Notes on a Nanobody Against a Stress-Response A/B Barrel Domain

The target is a stress-response A/B barrel domain-containing protein from Faecalibaculum, and the sequence shown may be only one domain of it. The binder is a nanobody, a single antibody domain that recognizes its target through three loops, CDR1, CDR2 and CDR3. Both chains are numbered sequentially from their first residue.

Target sequence: MTHIVFFELKDPTPENREALVKILQKLNTEDVPMAQSFECGADILGSDRSLDAALVVKLPADQLEAYANDPYHCRIKTEMAPLLQRSMTVDFD

Starting binder sequence: QVQLVESGGGLVQAGGSLRLSCAASGRTFSIYYMGWFRQAPGKEREFVAAIIWGGSSTYYADSVKGRFTISRDNAKNTVYLQMNSLKPEDTAVYYCAADTDEYGLLGYRERADYWGQGTQVTVSS

Structure prediction before any mutation:
């Protein structure tokens, strides 16, 4: 399955988008072994309809709860939390 | 889709202890964070404690550190707040809160997706 997360920052500056993506880039398949791939990036358009960054994760559908509970992933979430206003998700096969 | 029910509030003397419980029901597998907020009369609702999942990371407001302990019973979908060394300034309505935002750590946001009805805690001097 594909798990996509869209991020909204409390303070959406180019510097803060870069800071968020640097934290997201710590996610990897060796430390988070149920994940098959990670891709992330900051928004480059900056329109009134743009969010700040996205994360794309490929993983087995039956591993989504284990992924959500993974200690390394949870540590990365804690590191991002001060920057974030909200996130939203889309999940598909 | 998630219902939260608090219990364990009451009247207690300063220096005493109370244990609050919050039972979650409904679509509980989508909960990433649970915690407690409180609101004293004439004040804004404030964060007290949260537990993030996956191995028990916990967060506390500075005013309650060392006195309050948050814990979770995953089998019962229940969160507990053990409140020790209670002070009159701890008097408030305590609200259980839950967030389904995977990246929504309750201690960094003053909002949550789901709220309980609240339980009154009164600490007499």

The site on the target combined a helical stretch, running from Glu65 to Pro82, with strand residues such as Val5, Phe7 and Ser87. It was a mixed surface: Ala68, Met80, Ala81 and Leu84 offered nonpolar area, Asn69 and Ser87 offered polar groups, and Glu65, Lys77 and Arg86 carried charge.

Structures and outcomes alike were computed, never measured: each verdict on binding rests on a model's estimate of the interface. Each mutant was built on the current lead, and it took over that role only if it was predicted to be better. Readers may like to pause after each set of replacements and guess the result.

Mutant 1. Two neighbors in CDR3 were changed, Glu102His and Tyr103Met. Glu102 had hydrogen-bonded to the target's His3 and lain against its Lys77, while Tyr103 had covered the target's Val5, Phe7, Lys77, Met80, Leu84 and Ser87. The pair was predicted to diminish binding severely, and the model could not place the mutant with confidence. One likely factor is that histidine lacks the negative charge that suited Lys77.

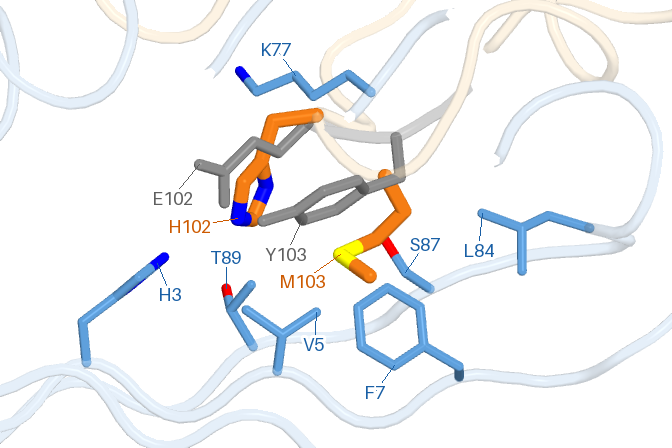
Tyr103Met and Glu102His laid onto the earlier design's pose, with the old side chains gray, the new ones orange and target residues, including His3, Phe7 and Lys77, blue. Dashes in these pictures mark polar contacts in a single prediction; the description keeps to bonds found in a majority of the models.

Mutant 2. The replacements were Tyr33Met in CDR1 and Asp101Gly in CDR3. Tyr33 had made only slight contact with the target's Lys77. Asp101 had rested against the target's Ser87 and hydrogen-bonded to it, including to its backbone. The mutant was predicted to destabilize the complex strongly, with no reliable placement of the binder. Glycine has no side chain with which to keep the Ser87 bonds, which probably mattered.

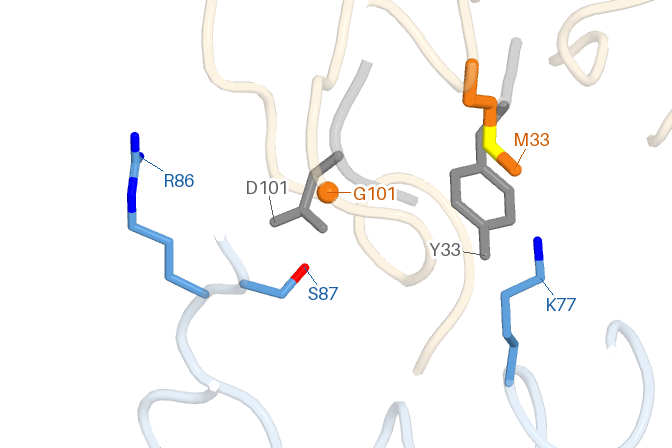
Asp101Gly and Tyr33Met, shown with target residues Lys77, Arg86 and Ser87.

Mutant 3. Asp101Asn was combined with Tyr103Leu. The aspartate had held the target's Ser87, and the tyrosine had spread over the nonpolar patch around the target's Phe7, Met80 and Leu84. Binding was predicted to fall sharply, and again no dependable pose emerged. Asparagine is polar but uncharged, and leucine is nonpolar but has no ring or hydroxyl; either loss could have contributed.

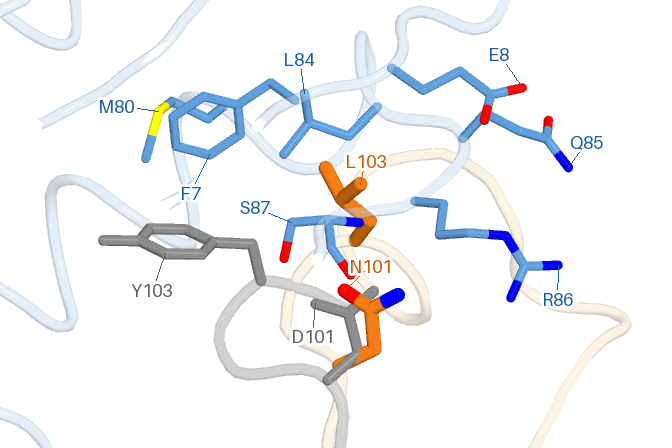
Tyr103Leu and Asp101Asn laid onto the earlier design's pose, near target residues including Phe7, Met80, Leu84 and Ser87.

Mutant 4. Here CDR3 received Tyr103Gly and Arg109Tyr. Tyr103 still had its broad contact with the target's nonpolar patch, and the side chain of Arg109 had hydrogen-bonded to the backbone of the target's Gln85. This mutant, too, was predicted to destabilize the complex by a wide margin, and its modelled position was not trustworthy. Glycine would leave the patch without a side chain to cover it, a plausible cause, though the arginine was lost as well.

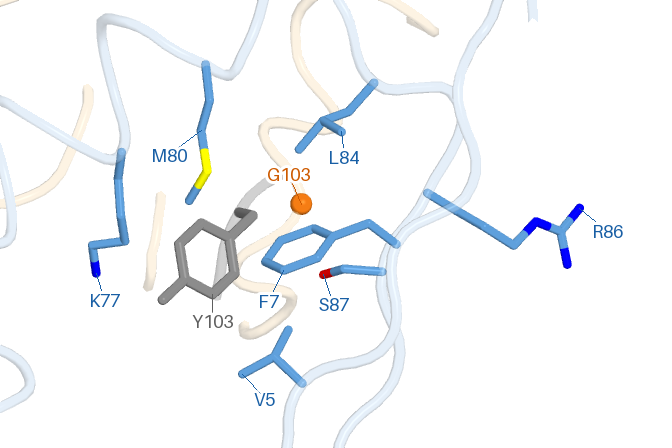
Tyr103Gly, shown with target residues including Val5, Phe7, Met80 and Leu84.

Mutant 5. The replacements were Trp53Tyr in CDR2 and Leu105Val in CDR3. Trp53 had lain against the target's Ala68, whereas Leu105 had made no steady contact. Together they were predicted to boost binding, a plain improvement, so Tyr53 and Val105 were carried into the current lead. Tyr53 now only grazed the target's Asn69, but Val105 settled against the target's Lys77 and Ala81. That new nonpolar contact may have helped, although the two replacements were not separated.

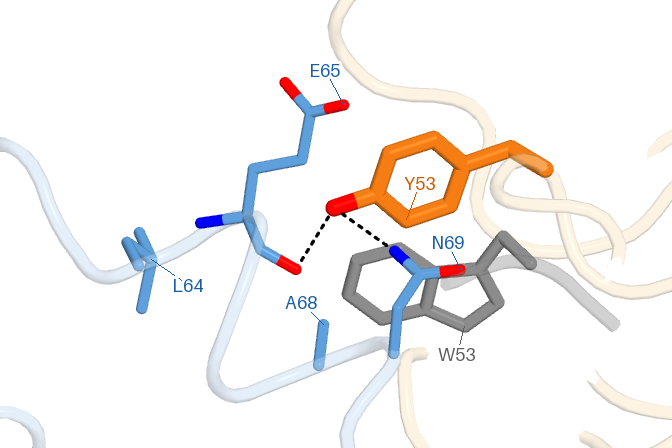
Trp53Tyr, with the old binder laid onto the new pose, near target residues Leu64, Glu65, Ala68 and Asn69.

Mutant 6. Asp101Trp and Tyr103Phe were introduced side by side. Asp101 kept its hydrogen bonds to the target's Ser87, and Tyr103 had added one to the target's His73 while still covering the nonpolar patch. The outcome was a large predicted loss of binding, without a confident model of the complex. Phenylalanine keeps the ring but not the hydroxyl, and tryptophan is a bulky, uncharged stand-in for aspartate; the latter seems an especially poor match for Ser87.

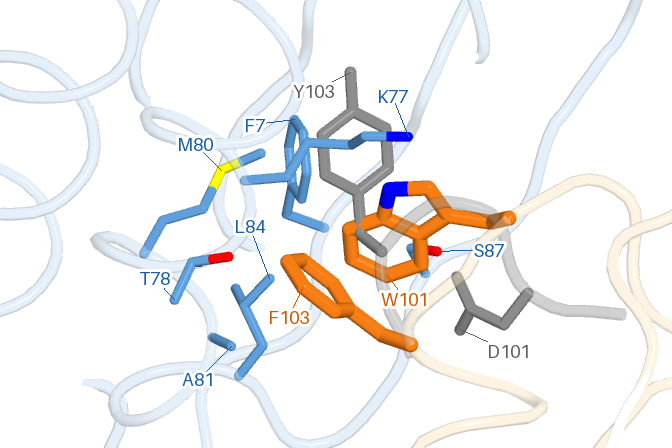
Tyr103Phe and Asp101Trp, shown with target residues including Phe7, Lys77, Leu84 and Ser87.

Mutant 7. Four replacements were made: Gly54Arg and Ser57Thr in CDR2, Tyr108Val and Arg109Thr in CDR3. Gly54 had given a backbone hydrogen bond to the target's Asn69, and Ser57 had only skimmed the target's Cys74. Tyr108 had lain on the target's Ala81 and Pro82, with a backbone bond to Lys10, and Arg109 had bonded to the backbone of Gln85. The set was predicted to stabilize the complex, again plainly, and all four became part of the current lead. Arg54 kept the backbone bond, Thr57 gained two hydrogen bonds to Asn69, and Val108 stayed on Ala81 and Pro82, while Thr109 made little contact. Elsewhere, the binder's Tyr32 gained a bond to the target's Lys77. The added polar contacts may have outweighed the loss of Arg109's bond, but no single replacement can be credited.

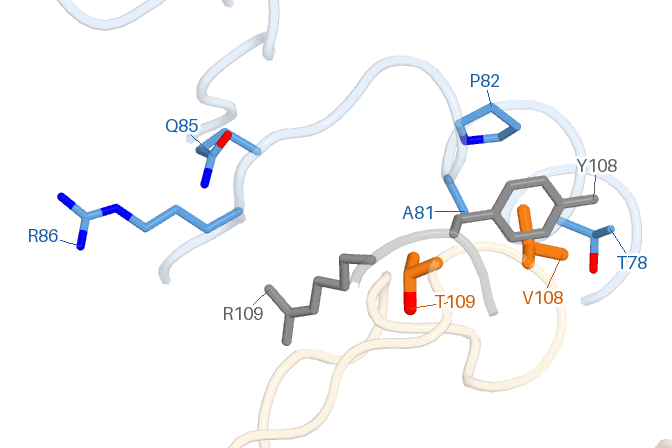
Tyr108Val and Arg109Thr, shown with target residues Thr78, Ala81, Pro82, Gln85 and Arg86.

Mutant 8. Gly55Asp in CDR2 was paired with Tyr103Gln in CDR3. Gly55 had lightly touched the target's Glu65 and Asn69, and Tyr103 still covered the patch from Val5 to Leu84. Binding was predicted to diminish greatly, with the binder's placement left uncertain. An aspartate near Glu65 would set two negative charges close together, one possible reason among others.

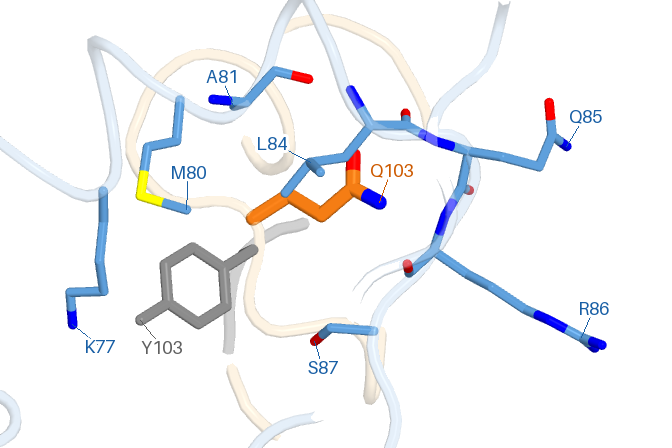
Tyr103Gln laid onto the earlier design's pose, near target residues including Lys77, Met80, Leu84 and Ser87.

Mutant 9. This one carried Ser56Asn and Tyr59Arg in CDR2, with Val105Phe and Val108Trp in CDR3. Ser56 had made a backbone hydrogen bond to the target's Asn69, and Tyr59 had brushed Cys74 and Thr78. Val105 had sat against Lys77 and Ala81, and Val108 against Ala81 and Pro82. The combination was predicted to destabilize the complex severely. Trp108 held its old contacts and added a backbone bond to the target's Lys10, yet Phe105 and Arg59 lost steady contact, and the backbone bonds of residues 56 and 57 to Asn69 disappeared. Phe105 was probably too large for the place Val105 had filled.

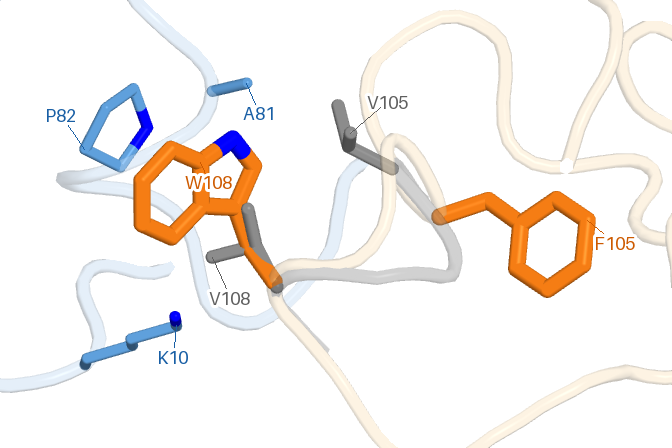
Val108Trp and Val105Phe, with the old binder laid onto the new pose, near target residues Lys10, Ala81 and Pro82.

Mutant 10. Arg54Ser and Asp101Phe were tried on the current lead. Arg54 had offered a backbone hydrogen bond to the target's Asn69, and Asp101 was still bonded to Ser87. A steep drop in binding was predicted, and the modelled pose was not one to rely on. Phenylalanine cannot hydrogen-bond through its side chain, so the link to Ser87 was a likely casualty.

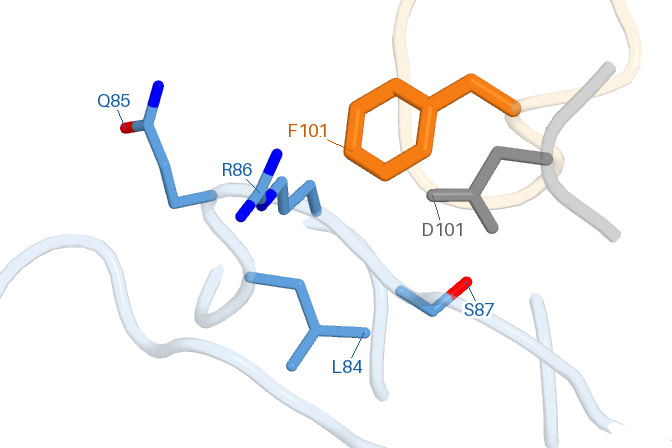
Asp101Phe, shown with target residues Leu84, Gln85, Arg86 and Ser87.

Mutant 11. The replacements were Ile52Tyr in CDR2 and Val105His in CDR3. Ile52 had nestled against the target's Ala68 and Asn69, and Val105 against Lys77 and Ala81. The mutant was predicted to diminish binding by a large amount. The whole pose shifted: Tyr52 lay against Glu65 and Ala68, His105 made only marginal contact, and Tyr32 exchanged its bond to Lys77 for one to the target's Thr89. The greater size of tyrosine probably disturbed the fit, though histidine may have contributed.

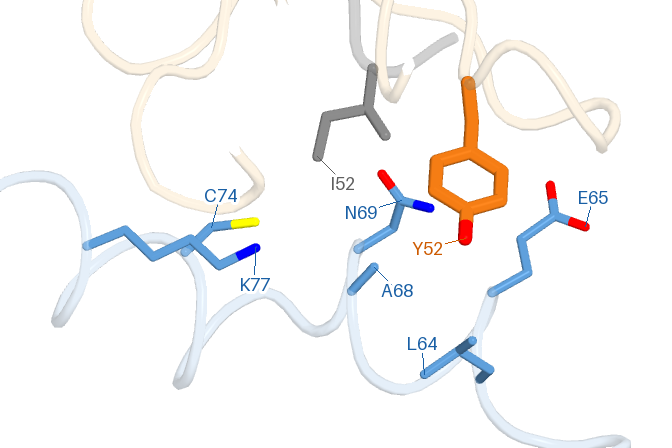
Ile52Tyr, shown with target residues including Glu65, Ala68, Asn69 and Lys77.

Mutant 12. Tyr32Met in CDR1 joined Tyr103Val in CDR3. Tyr32 had been hydrogen-bonded to the target's Lys77, and Tyr103 had kept its nonpolar coverage. The pair was predicted to destabilize the complex heavily, and no convincing arrangement was found. Neither new side chain has an aromatic ring or a hydroxyl, so both positions probably lost something useful.

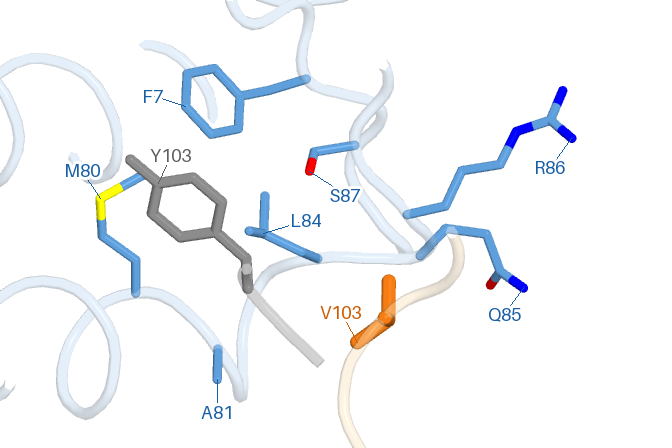
Tyr103Val laid onto the earlier design's pose, near target residues including Phe7, Met80, Leu84 and Ser87.

Mutant 13. Two CDR1 residues were exchanged, Phe29Ser and Met34Val. Neither Phe29 nor Met34 had made steady contact with the target. Binding was predicted to improve plainly, and Ser29 and Val34 entered the current lead. The new residues did not touch the target either, so the contacts leave the gain unexplained.

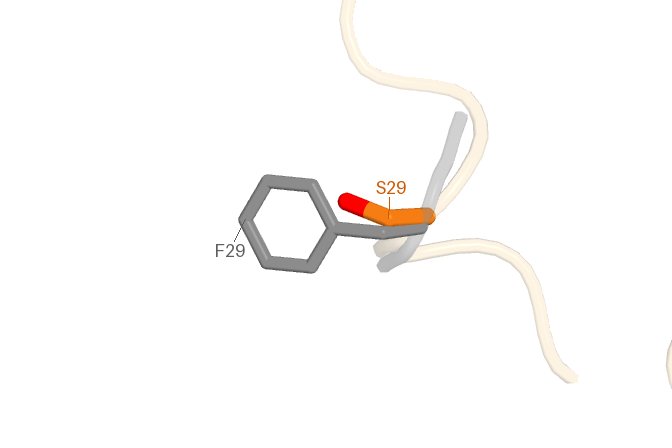
Phe29Ser, with no target residue close enough to be drawn.

Mutant 14. Tyr32Phe was combined with Arg54Lys. Tyr32 had rested on the target's Ala68 and hydrogen-bonded to Lys77; Arg54 had lain against Glu65 while its backbone bonded to Asn69. A large predicted loss of binding followed. Phe32 stayed on Ala68 but lost the Lys77 bond, and Lys54 kept its backbone bond but not the contact with Glu65. Glu102 formed a salt bridge with Lys77, giving up its bond to His3. The missing tyrosine hydroxyl is a reasonable partial explanation.

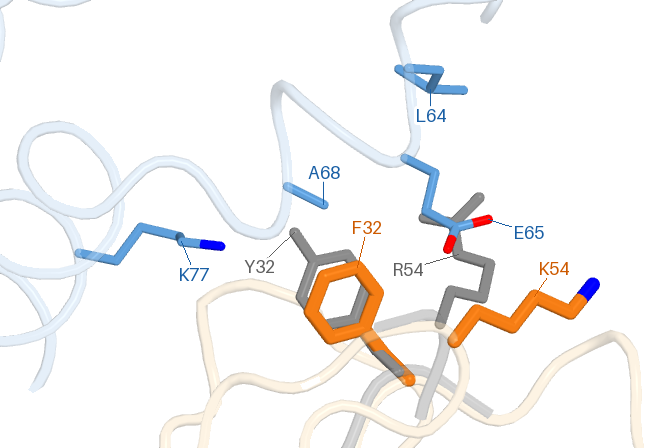
Arg54Lys and Tyr32Phe, shown with target residues Leu64, Glu65, Ala68 and Lys77.

Mutant 15. Ile52Val and Tyr59Lys changed CDR2, while Val105Ile and Val108Phe changed CDR3. Ile52 had touched the target's Ala68 and Asn69, Tyr59 had grazed Cys74 and Thr78, and the two valines had covered Ala81 with Lys77 or Pro82 alongside. The set was predicted to destabilize the complex badly, and its pose could not be modelled with confidence. Three of the changes altered the size of a nonpolar side chain, which may have spoiled the fit, but the blame cannot be divided.

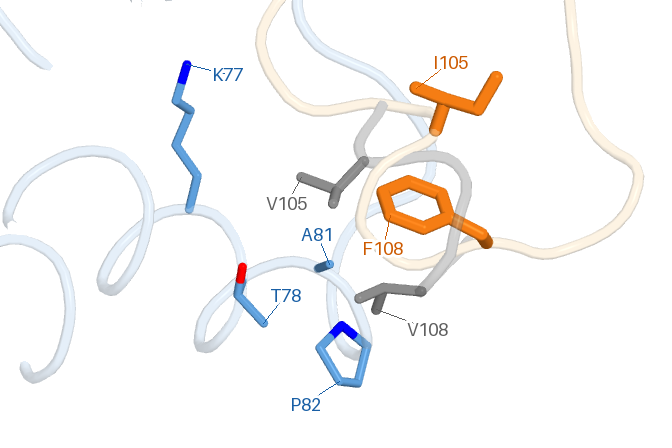
Val105Ile and Val108Phe, shown with target residues Lys77, Thr78, Ala81 and Pro82.

Mutant 16. Positions 32 and 54 changed together once more, as Tyr32Ile and Arg54Asn. The tyrosine had contacted the target's Ala68 and Lys77, and the arginine Glu65 and Asn69. Binding was predicted to suffer greatly. Ile32 had no steady contact left, and Asn54 retained only the backbone bond to Asn69. Isoleucine cannot supply the hydrogen bond that tyrosine gave Lys77, and asparagine lacks the positive charge that suited Glu65.

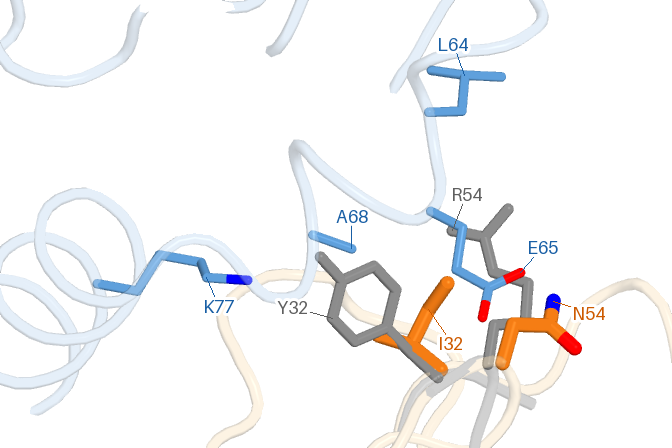
Arg54Asn and Tyr32Ile, shown with target residues Leu64, Glu65, Ala68 and Lys77.

Mutant 17. In CDR2, Ile52Phe was joined by Tyr59Val. Ile52 had sat on the target's Ala68 and Asn69, and Tyr59 had barely reached Cys74 and Thr78. The complex was predicted to be much less stable, with the binder's position unresolved. Phenylalanine is bulkier than isoleucine and may not have fitted against Ala68.

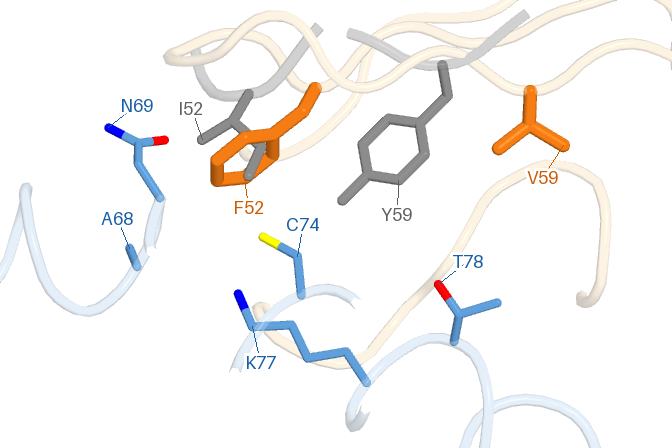
Ile52Phe and Tyr59Val, shown with target residues Ala68, Asn69, Cys74, Lys77 and Thr78.

Mutant 18. Tyr103Leu returned, this time with Arg111Lys. Tyr103 had covered the target's nonpolar patch, and the side chain of Arg111 had come to hydrogen-bond to the backbone of Gln85. The prediction was a marked weakening of binding, with no firm pose. Lysine keeps arginine's positive charge, so a loss of charge cannot be the reason; leucine's lack of a ring and hydroxyl may be.

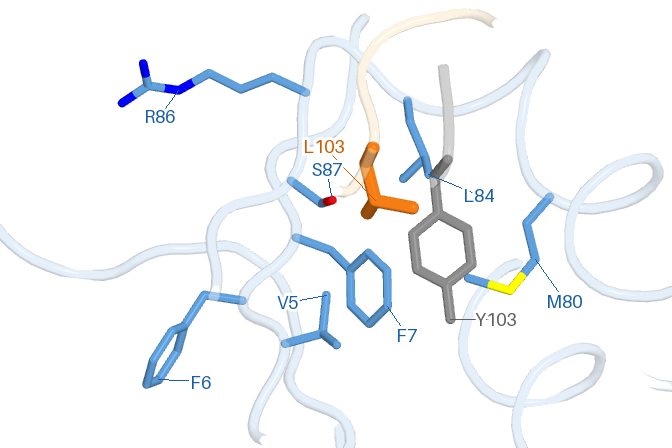
Tyr103Leu laid onto the earlier design's pose, near target residues including Val5, Phe7, Met80 and Leu84.

Mutant 19. The replacements were Ile52Trp, Arg54Leu and Ser56Leu in CDR2, plus Thr109Met in CDR3. Ile52 had lain on the target's Ala68 and Asn69, Arg54 on Glu65, and Thr109 on Ala81; residues 54 and 56 had also given backbone bonds to Asn69. The mutant was predicted to diminish binding drastically, and the model reached no secure placement. Leucine at 54 removes the positive charge facing Glu65, one probable cost among several.

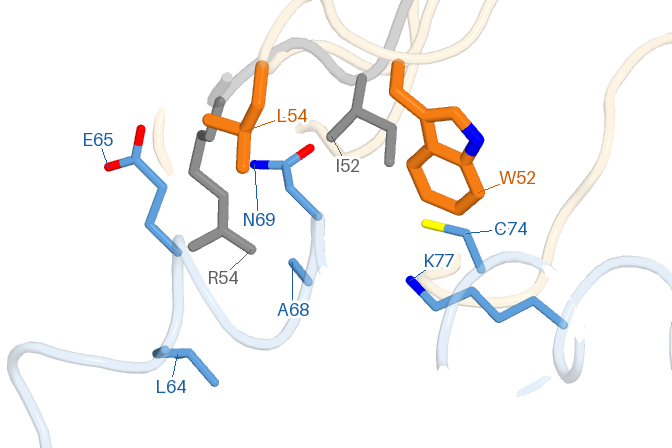
Ile52Trp and Arg54Leu, shown with target residues including Glu65, Ala68, Asn69 and Lys77.

The overall best was therefore mutant 13, which carried Phe29Ser, Met34Val, Trp53Tyr, Gly54Arg, Ser57Thr, Leu105Val, Tyr108Val and Arg109Thr. It was predicted to bind far better than the starting design, and its interface was modelled with confidence.

Final binder sequence: QVQLVESGGGLVQAGGSLRLSCAASGRTSSIYYVGWFRQAPGKEREFVAAIIYRGSTTYYADSVKGRFTISRDNAKNTVYLQMNSLKPEDTAVYYCAADTDEYGVLGVTERADYWGQGTQVTVSS

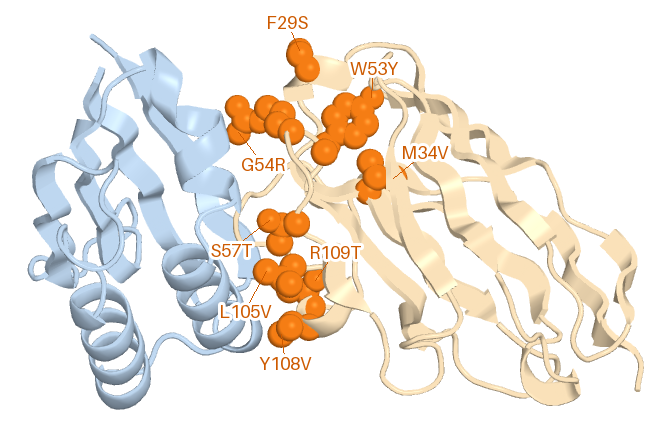
The whole final complex, with the target pale blue, the binder pale orange and the side chains that differ from the start shown as orange spheres.

What this target wants from a binder, as far as the predictions go, is a CDR3 anchor supported by CDR1 and CDR2. At position 103 they favor tyrosine over the patch formed by the target's Val5, Phe7, Lys77, Met80 and Leu84. Methionine, leucine, glycine, phenylalanine, glutamine and valine all accompanied large losses, though always with a second replacement. At 101 they favor aspartate, whose side chain bonds to Ser87; glycine, asparagine, tryptophan and phenylalanine fared badly, also in company.

Small nonpolar side chains suited 105 and 108, beside Ala81, whereas larger ones at either position appeared only in losing sets. Position 52 favored isoleucine against Ala68 and Asn69; aromatic residues there are best avoided, and the case against valine is weaker because it came with three other changes. Position 32 favored tyrosine, which can both cover Ala68 and bond to Lys77. Arginine at 54 suited Glu65, and threonine at 57 suited Asn69, but both arrived in a group, so their separate worth remains unproven.

The predictions also advise against adding negative charge near Glu65, on the strength of a single paired test. Finally, the gain from changing residues 29 and 34 is a reminder that positions away from the interface can matter for reasons the contacts do not reveal.